Student: The target is a type II toxin-antitoxin system VapC family toxin from Thiothrix: MQHILVDTGAWYAYMDKDDPDHERVAEVLEAHYPLLLTTDFIADEALTLLRYRAGRNAAVRFGELLYSGTLCRLEYITKADQQKAWALFLKYSDHCFSFTDCTSFIVTQRLQIGTAIAIDSDFRAYGLHCLPVNP

The starting binder is a nanobody: QVQLQESGGGLVQAGGSLRLSCAASGSLLIFYEVGWYRQAPGKEREQVAGIKLFGGTNYADSVKGRFTISRDNDTVYLQMNSLKPEDTAVYYCAAAKRRAGTGGVVELYWGQGTQVTVSS

The predicted pose of the binder on its target:
Amino acid sequence: MQHILVDTGAWYAYMDKDDPDHERVAEVLEAHYPLLLTTDFIADEALTLLRYRAGRNAAVRFGELLYSGTLCRLEYITKADQQKAWALFLKYSDHCFSFTDCTSFIVTQRLQIGTAIAIDSDFRAYGLHCLPVNP
Amino acid sequence: QVQLQESGGGLVQAGGSLRLSCAASGSLLIFYEVGWYRQAPGKEREQVAGIKLFGGTNYADSVKGRFTISRDNDTVYLQMNSLKPEDTAVYYCAAAKRRAGTGGVVELYWGQGTQVTVSS
Repeated sequence: MQHILVDTGAWYAYMDKDDPDHERVAEVLEAHYPLLLTTDFIADEALTLLRYRAGRNAAVRFGELLYSGTLCRLEYITKADQQKAWALFLKYSDHCFSFTDCTSFIVTQRLQIGTAIAIDSDFRAYGLHCLPVNP
Repeated sequence: QVQLQESGGGLVQAGGSLRLSCAASGSLLIFYEVGWYRQAPGKEREQVAGIKLFGGTNYADSVKGRFTISRDNDTVYLQMNSLKPEDTAVYYCAAAKRRAGTGGVVELYWGQGTQVTVSS
């Protein structure tokens, strides 16, 4: 069974029950559990976003689930990953890919992951199959 | 260590309703898969409803359409409608935590149970 990458926006939508994508993301996460994967760069971004936009309680709950090993596999970005991500960042100068996005793209290549759970279009623009499928 | 406490049981006439609650001390049930189980005298314990980590639910065929499981941050509920005498049992909640990747259960806790009696 192949792991599926979960991006920051999906974690946020799951943790913020008022998010318009909450229910659709929760369904997709459930459908692919226990083979969810995220990266430490995504985790940093998600914890920070939750702290600023959803409050301390949401950020703490996400961290507790994440670091307990219950939620997903936590893949760490290596020095080699970062070097390759920097090359992607430079290559896609006409896209709004963040450096975190580029590290995610490198991890999907290294782990042969073809599908991501993501809200915005960047992962789809890179060429990953993205869930949820509806706009 | 997590401790589970059921409440809301009692005596009710057939056709009536009850709402069971399962609360945890030591953790929040939002971090667990939670199931409601029942055991009638002389019978094996059976799962009647479950709620998974991300909110997916499942029901035994014998209660589907009549029972509804739900969860807030620290409490899991079982709404039981259209009760029948054969629903008479001790109802237990159980909370399980799984390891990502394998999906194996790494923590499992049971409550003490609450009696539900449905008279005809």

How does it sit on the target?

Tutor: Every structure here, and every gain, loss or lack of change, is a computational estimate rather than a measurement. Numbering runs sequentially along each chain, without an antibody scheme.

In CDR2, Phe54 nestles among the target's Tyr14, Leu29, Glu30, Tyr33, Leu36 and Leu71. The binder backbone at Phe54, Gly55 and Gly56 hydrogen-bonds to target Glu30, and at Leu53 to target Tyr14. CDR1 rests Phe31 on target Leu65. CDR3 lays Lys97 against target Thr70 and Arg98 against target Tyr33, while its Ala100 and Gly101 pair backbones with target Gly69 and Pro34.

Student: The first design combines Leu28→Lys, Lys52→Arg and Gly56→Arg. Leu28 has no stable contact, while Lys52 and Gly56 both meet target Glu30. Is this likely to hurt the interaction?

Tutor: No, it is predicted to help, and this becomes the template for further substitutions. Arg56 keeps the backbone hydrogen bond, leans on target Glu30 and adds a salt bridge to target Glu27. Arg52 stays against Glu30, and Lys28 grazes target Glu64. Positive charge plausibly suits these acidic helices, though no single substitution can take the credit.

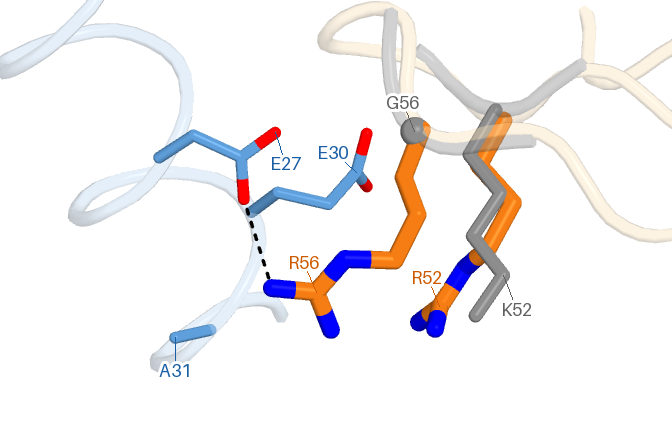
Gly56→Arg and Lys52→Arg, with old side chains gray, new ones orange, and target Glu27, Glu30 and Ala31 blue. These views use one predicted model apiece and draw its polar contacts as dashes; the description keeps to bonds found in a majority of the models.

Student: Leu108, in CDR3, has no lasting contact with the target. How would you describe the impact of Leu108→Asp on binding?

Tutor: Strongly negative, by prediction, so the template stays. The binder can no longer be placed with confidence. Contacts don't explain this; perhaps the leucine supports the loop's shape in a way that a charged residue cannot.

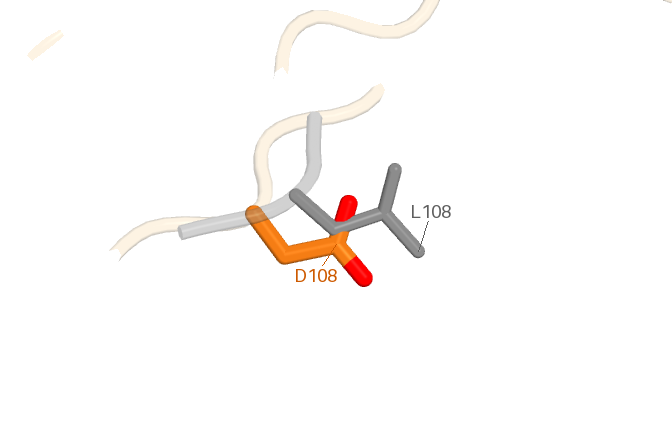
Leu108→Asp, with no target residue close enough to draw.

Student: Arg52 touches target Glu30, Phe54 fills the pocket around target Leu29 and Tyr33, and Gly101 bonds to target Pro34. If we introduce Arg52→Lys, Phe54→Leu and Gly101→Arg, should we expect improvement?

Tutor: No, expect a steep decline, and keep the template. No reliable binding arrangement emerges. I suspect leucine fills the largely hydrophobic pocket less well than a broad ring, but the other substitutions could contribute.

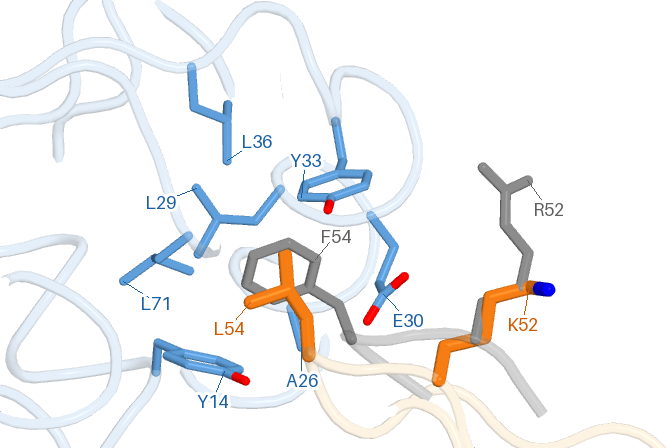
Phe54→Leu and Arg52→Lys amid target Tyr14, Leu29, Glu30, Tyr33, Leu36 and Leu71.

Student: Gly55 in CDR2 hydrogen-bonds through its backbone to target Glu30. Is Gly55→Asp an upgrade?

Tutor: No, a large predicted downgrade, so glycine stays. The binder's position becomes uncertain. The turn may need glycine's small size and flexibility, and an acid beside target Glu30 probably adds repulsion.

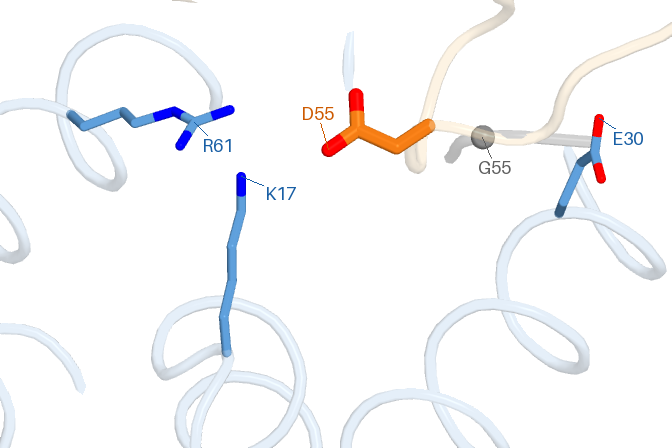
Gly55→Asp with target Lys17, Glu30 and Arg61.

Student: The binder's Ile30, in CDR1, only brushes target Arg61 and Leu65. How would Ile30→Phe change engagement?

Tutor: It strengthens the modelled engagement and joins the template. Phe30 sits firmly against both residues, although binder Leu53 loses its contact with target Thr70. The larger ring probably reaches a nonpolar surface, formed by the leucine and the arginine's carbon chain, that isoleucine only skims.

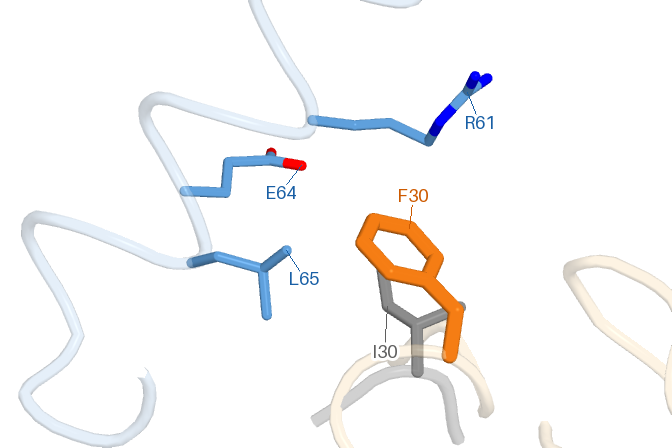
Ile30→Phe with target Arg61, Glu64 and Leu65.

Student: Next door, the template's Phe31 lies against target Glu64 and Leu65. Could you tell me whether Phe31→Leu is likely to hurt?

Tutor: No, it should actually help, according to the prediction, and it is carried forward. Leu31 keeps the same partners, and binder Phe30 now reaches target Glu64 too. A smaller hydrophobic neighbor may give that ring room to settle against the helix.

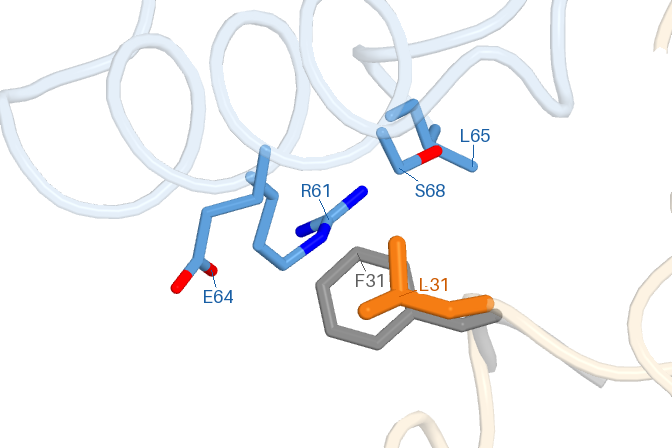
Phe31→Leu with target Arg61, Glu64, Leu65 and Ser68.

Student: Arg99 in CDR3 makes glancing contact with target Tyr33, Pro34 and Gly69. What is the impact of Arg99→Phe?

Tutor: Very negative, as computed, so arginine stays. Phe99 only grazes target Gly69. Binder Phe54 and Gly55 lose their hydrogen bonds to target Glu30, and binder Lys97 leaves target Thr70. A rigid ring may disturb a loop that accommodates a flexible, charged chain.

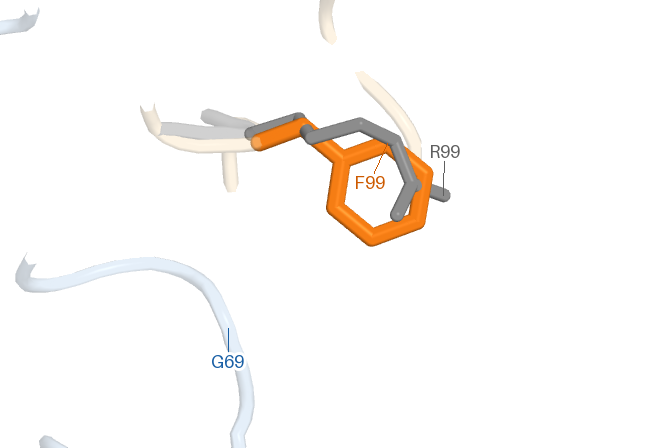
Arg99→Phe beside target Gly69.

Student: Binder Arg98 rests on target Tyr33 and makes a backbone hydrogen bond to target Thr70. With Arg98→Tyr, should we expect improvement?

Tutor: No, expect a sharp decline; the template is unchanged. Tyr98 keeps that bond but leaves Tyr33. Binder Leu53 gains contact with target Leu65 and Leu71, while Phe54 and Gly55 lose their bonds to target Glu30. Arginine's long chain may cover the target's tyrosine better than another ring can.

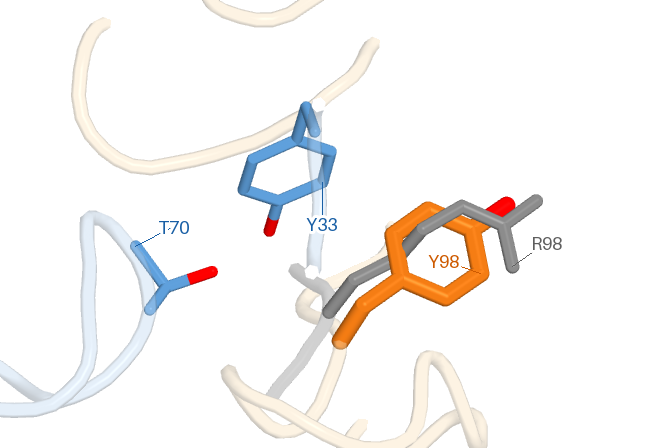
Arg98→Tyr with target Tyr33 and Thr70.

Student: Gly101 in CDR3 pairs backbones with target Pro34. Is Gly101→Met an upgrade?

Tutor: No, a predicted downgrade, and it is not kept. Met101 preserves the bond and reaches target His3, Leu35, Leu36 and Arg73. Those contacts don't explain the decline, though fitting in a long side chain might strain the loop.

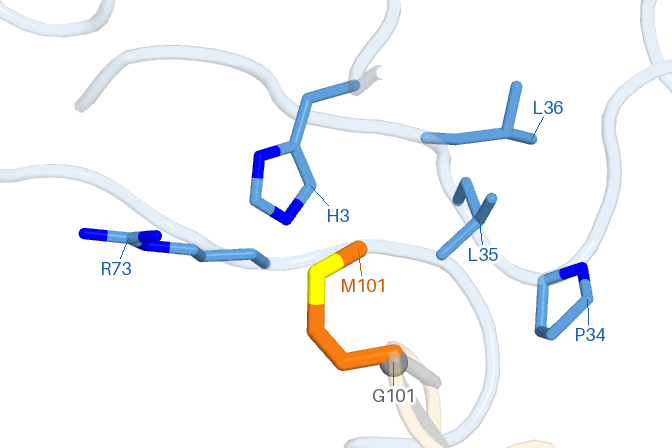
Gly101→Met with target His3, Pro34, Leu35, Leu36 and Arg73.

Student: Back to binder Gly55 and its backbone bond to target Glu30. How would Gly55→Lys change engagement?

Tutor: It weakens the predicted engagement, so we keep glycine. Lys55 lands near the similarly charged target Lys17. Binder positions 54 to 56 lose their backbone bonds to Glu30, although Leu53 picks up target Leu71. Both repulsion and a distorted turn are plausible causes.

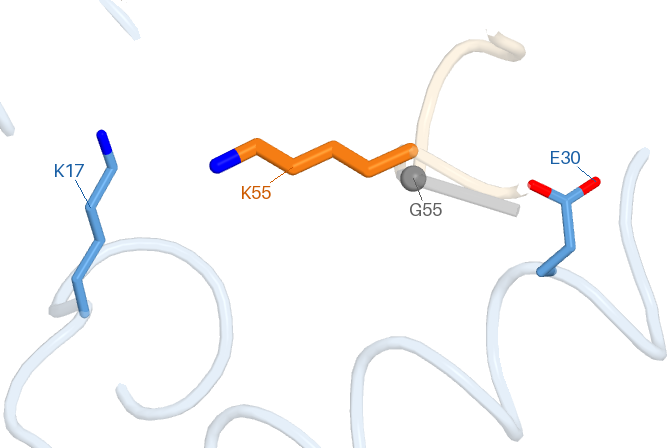
Gly55→Lys with target Lys17 and Glu30.

Student: The binder's Glu33, in CDR1, lightly touches the target's Tyr33. Is Glu33→Leu likely to hurt?

Tutor: Yes, it is expected to hurt, and the template stands. Leu33 finds no consistent partner. So faint a lost contact explains little; the acid may instead help organize the binder's own positively charged loops.

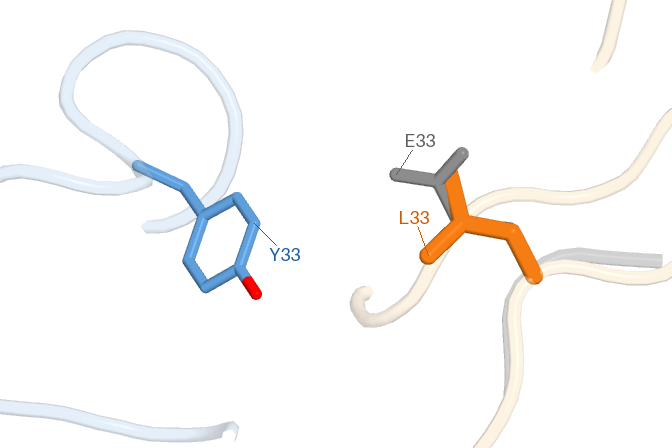
Binder Glu33→Leu beside target Tyr33.

Student: How would you describe the impact of Gly101→Thr, again at the backbone link to target Pro34?

Tutor: Negligible, by prediction, so Gly101 remains. Thr101 gives up that link and leans on target Arg73, while binder Ala100 gains contact with target Thr70 and Leu71. The gains and the loss may roughly cancel.

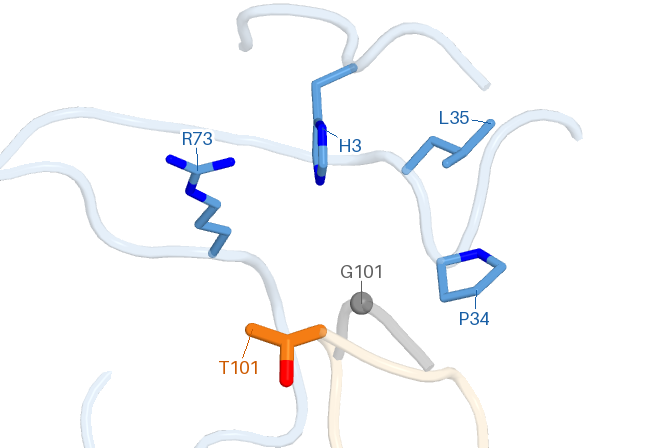
Gly101→Thr with target His3, Pro34, Leu35 and Arg73.

Student: If we introduce Glu33→Asp, shortening the binder acid that skims target Tyr33, should we expect improvement?

Tutor: No, expect no meaningful change, and the template stays. Asp33 has no stable target contact, binder Leu53 leaves target Tyr33, and Phe54 and Gly55 lose their bonds to target Glu30. Losing those bonds therefore need not be costly. Since aspartate is tolerated and leucine sets the design back, charge or polarity seems to matter here.

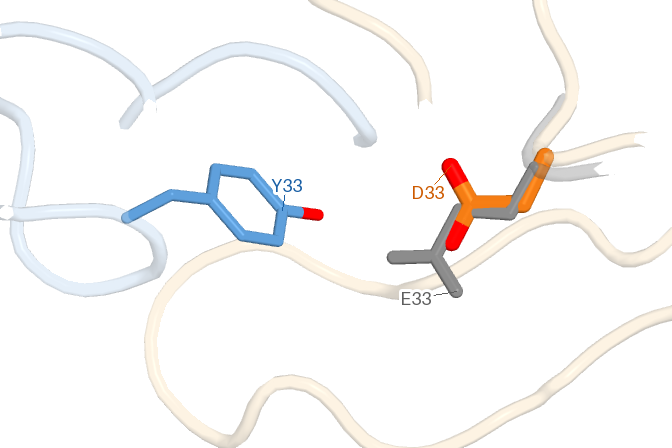
Binder Glu33→Asp beside target Tyr33.

Student: Binder Phe30 covers target Arg61, Glu64 and Leu65, Phe54 occupies its pocket, and Gly101 bonds to target Pro34. Is combining Phe30→Tyr, Phe54→Ile and Gly101→Leu an upgrade?

Tutor: No, a major computed downgrade, and none is adopted. There is no dependable model of the complex. Branched isoleucine may fit the ring's pocket poorly, but its effect cannot be separated from the new hydroxyl at 30 or the bulk at 101.

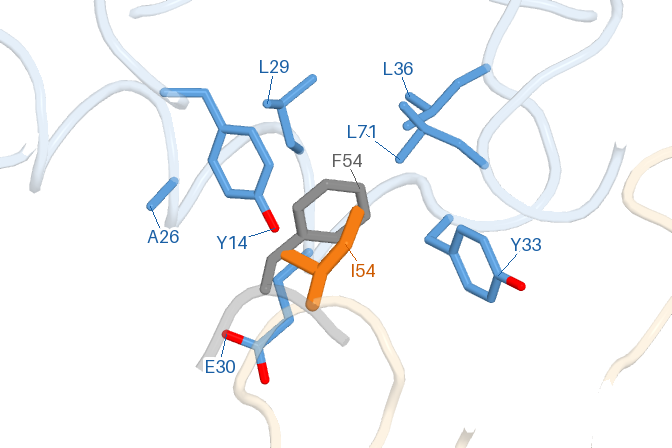
Phe54→Ile amid target Tyr14, Leu29, Glu30, Tyr33, Leu36 and Leu71.

Student: How would Gly55→Val change engagement, given that glycine offers only its backbone to target Glu30?

Tutor: It weakens the modelled engagement and is set aside. Val55 keeps the bond and touches target Ala26 and Glu27, and binder Arg56 adds target Ala31. Yet acidic, basic and hydrophobic replacements all fall short, suggesting that the turn prefers a backbone shape glycine adopts most easily.

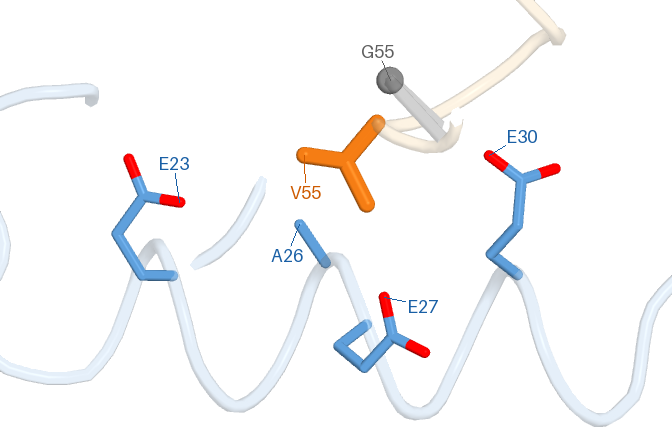
Gly55→Val with target Glu23, Ala26, Glu27 and Glu30.

Student: Is Arg99→Tyr likely to hurt, where the arginine brushes target Tyr33, Pro34 and Gly69?

Tutor: Yes, it is predicted to hurt badly, so Arg99 stays. Like phenylalanine, tyrosine retains only a faint touch on Gly69. That small change hardly explains the drop, so arginine's charge or flexibility may matter more than its direct contacts.

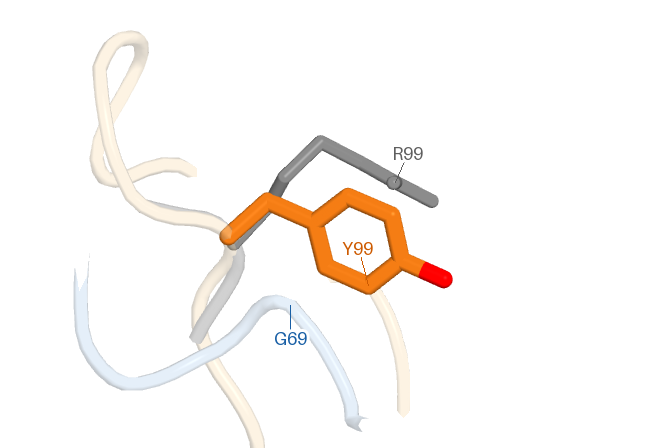
Arg99→Tyr beside target Gly69.

Student: In the template, Lys28 now forms a salt bridge with target Glu64, Phe54 sits in its pocket, and Arg99 has those same light contacts. What is the impact of Lys28→Ala, Phe54→Ser and Arg99→Gln together?

Tutor: Strongly negative, as predicted, leaving the template unchanged. The binder finds no convincing placement. Small, polar serine would probably leave the pocket unfilled, and the other substitutions remove positive charge, so any of them could contribute.

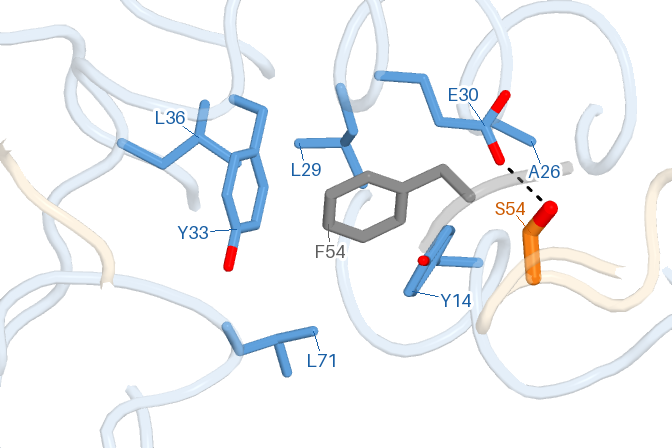
Phe54→Ser amid target Tyr14, Leu29, Glu30, Tyr33, Leu36 and Leu71.

Student: Which design comes out best overall?

Tutor: The one carrying Leu28→Lys, Ile30→Phe, Phe31→Leu, Lys52→Arg and Gly56→Arg. It is predicted to be far better than the start, with a confidently modelled interface: QVQLQESGGGLVQAGGSLRLSCAASGSKLFLYEVGWYRQAPGKEREQVAGIRLFGRTNYADSVKGRFTISRDNDTVYLQMNSLKPEDTAVYYCAAAKRRAGTGGVVELYWGQGTQVTVSS

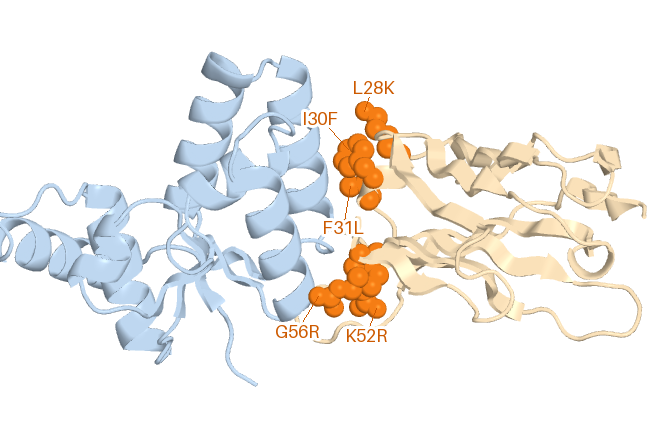
The final complex, with the target pale blue, the binder pale orange and side chains that differ from the start as orange spheres.

Student: So what does this target want from a binder?

Tutor: The predictions favor a CDR2 with Phe54 in the hydrophobic pocket, glycine at 55, and arginines at 52 and 56 by the target's acidic Glu27 and Glu30 patch. In CDR1, they favor a ring at 30 beside a smaller hydrophobic residue at 31, both on target Leu65, with Lys28 near target Glu64. The evidence for binder positions 28, 52, 54 and 56 comes only from contacts and combined substitutions.

They also favor keeping binder Arg98 against target Tyr33, and preserving Arg99, Leu108 and an acid at binder position 33, despite their scant contact. They argue against side chains at 55, aromatic rings at 98 or 99, aspartate at 108 and a long side chain at 101, even where the replacement touches more of the target.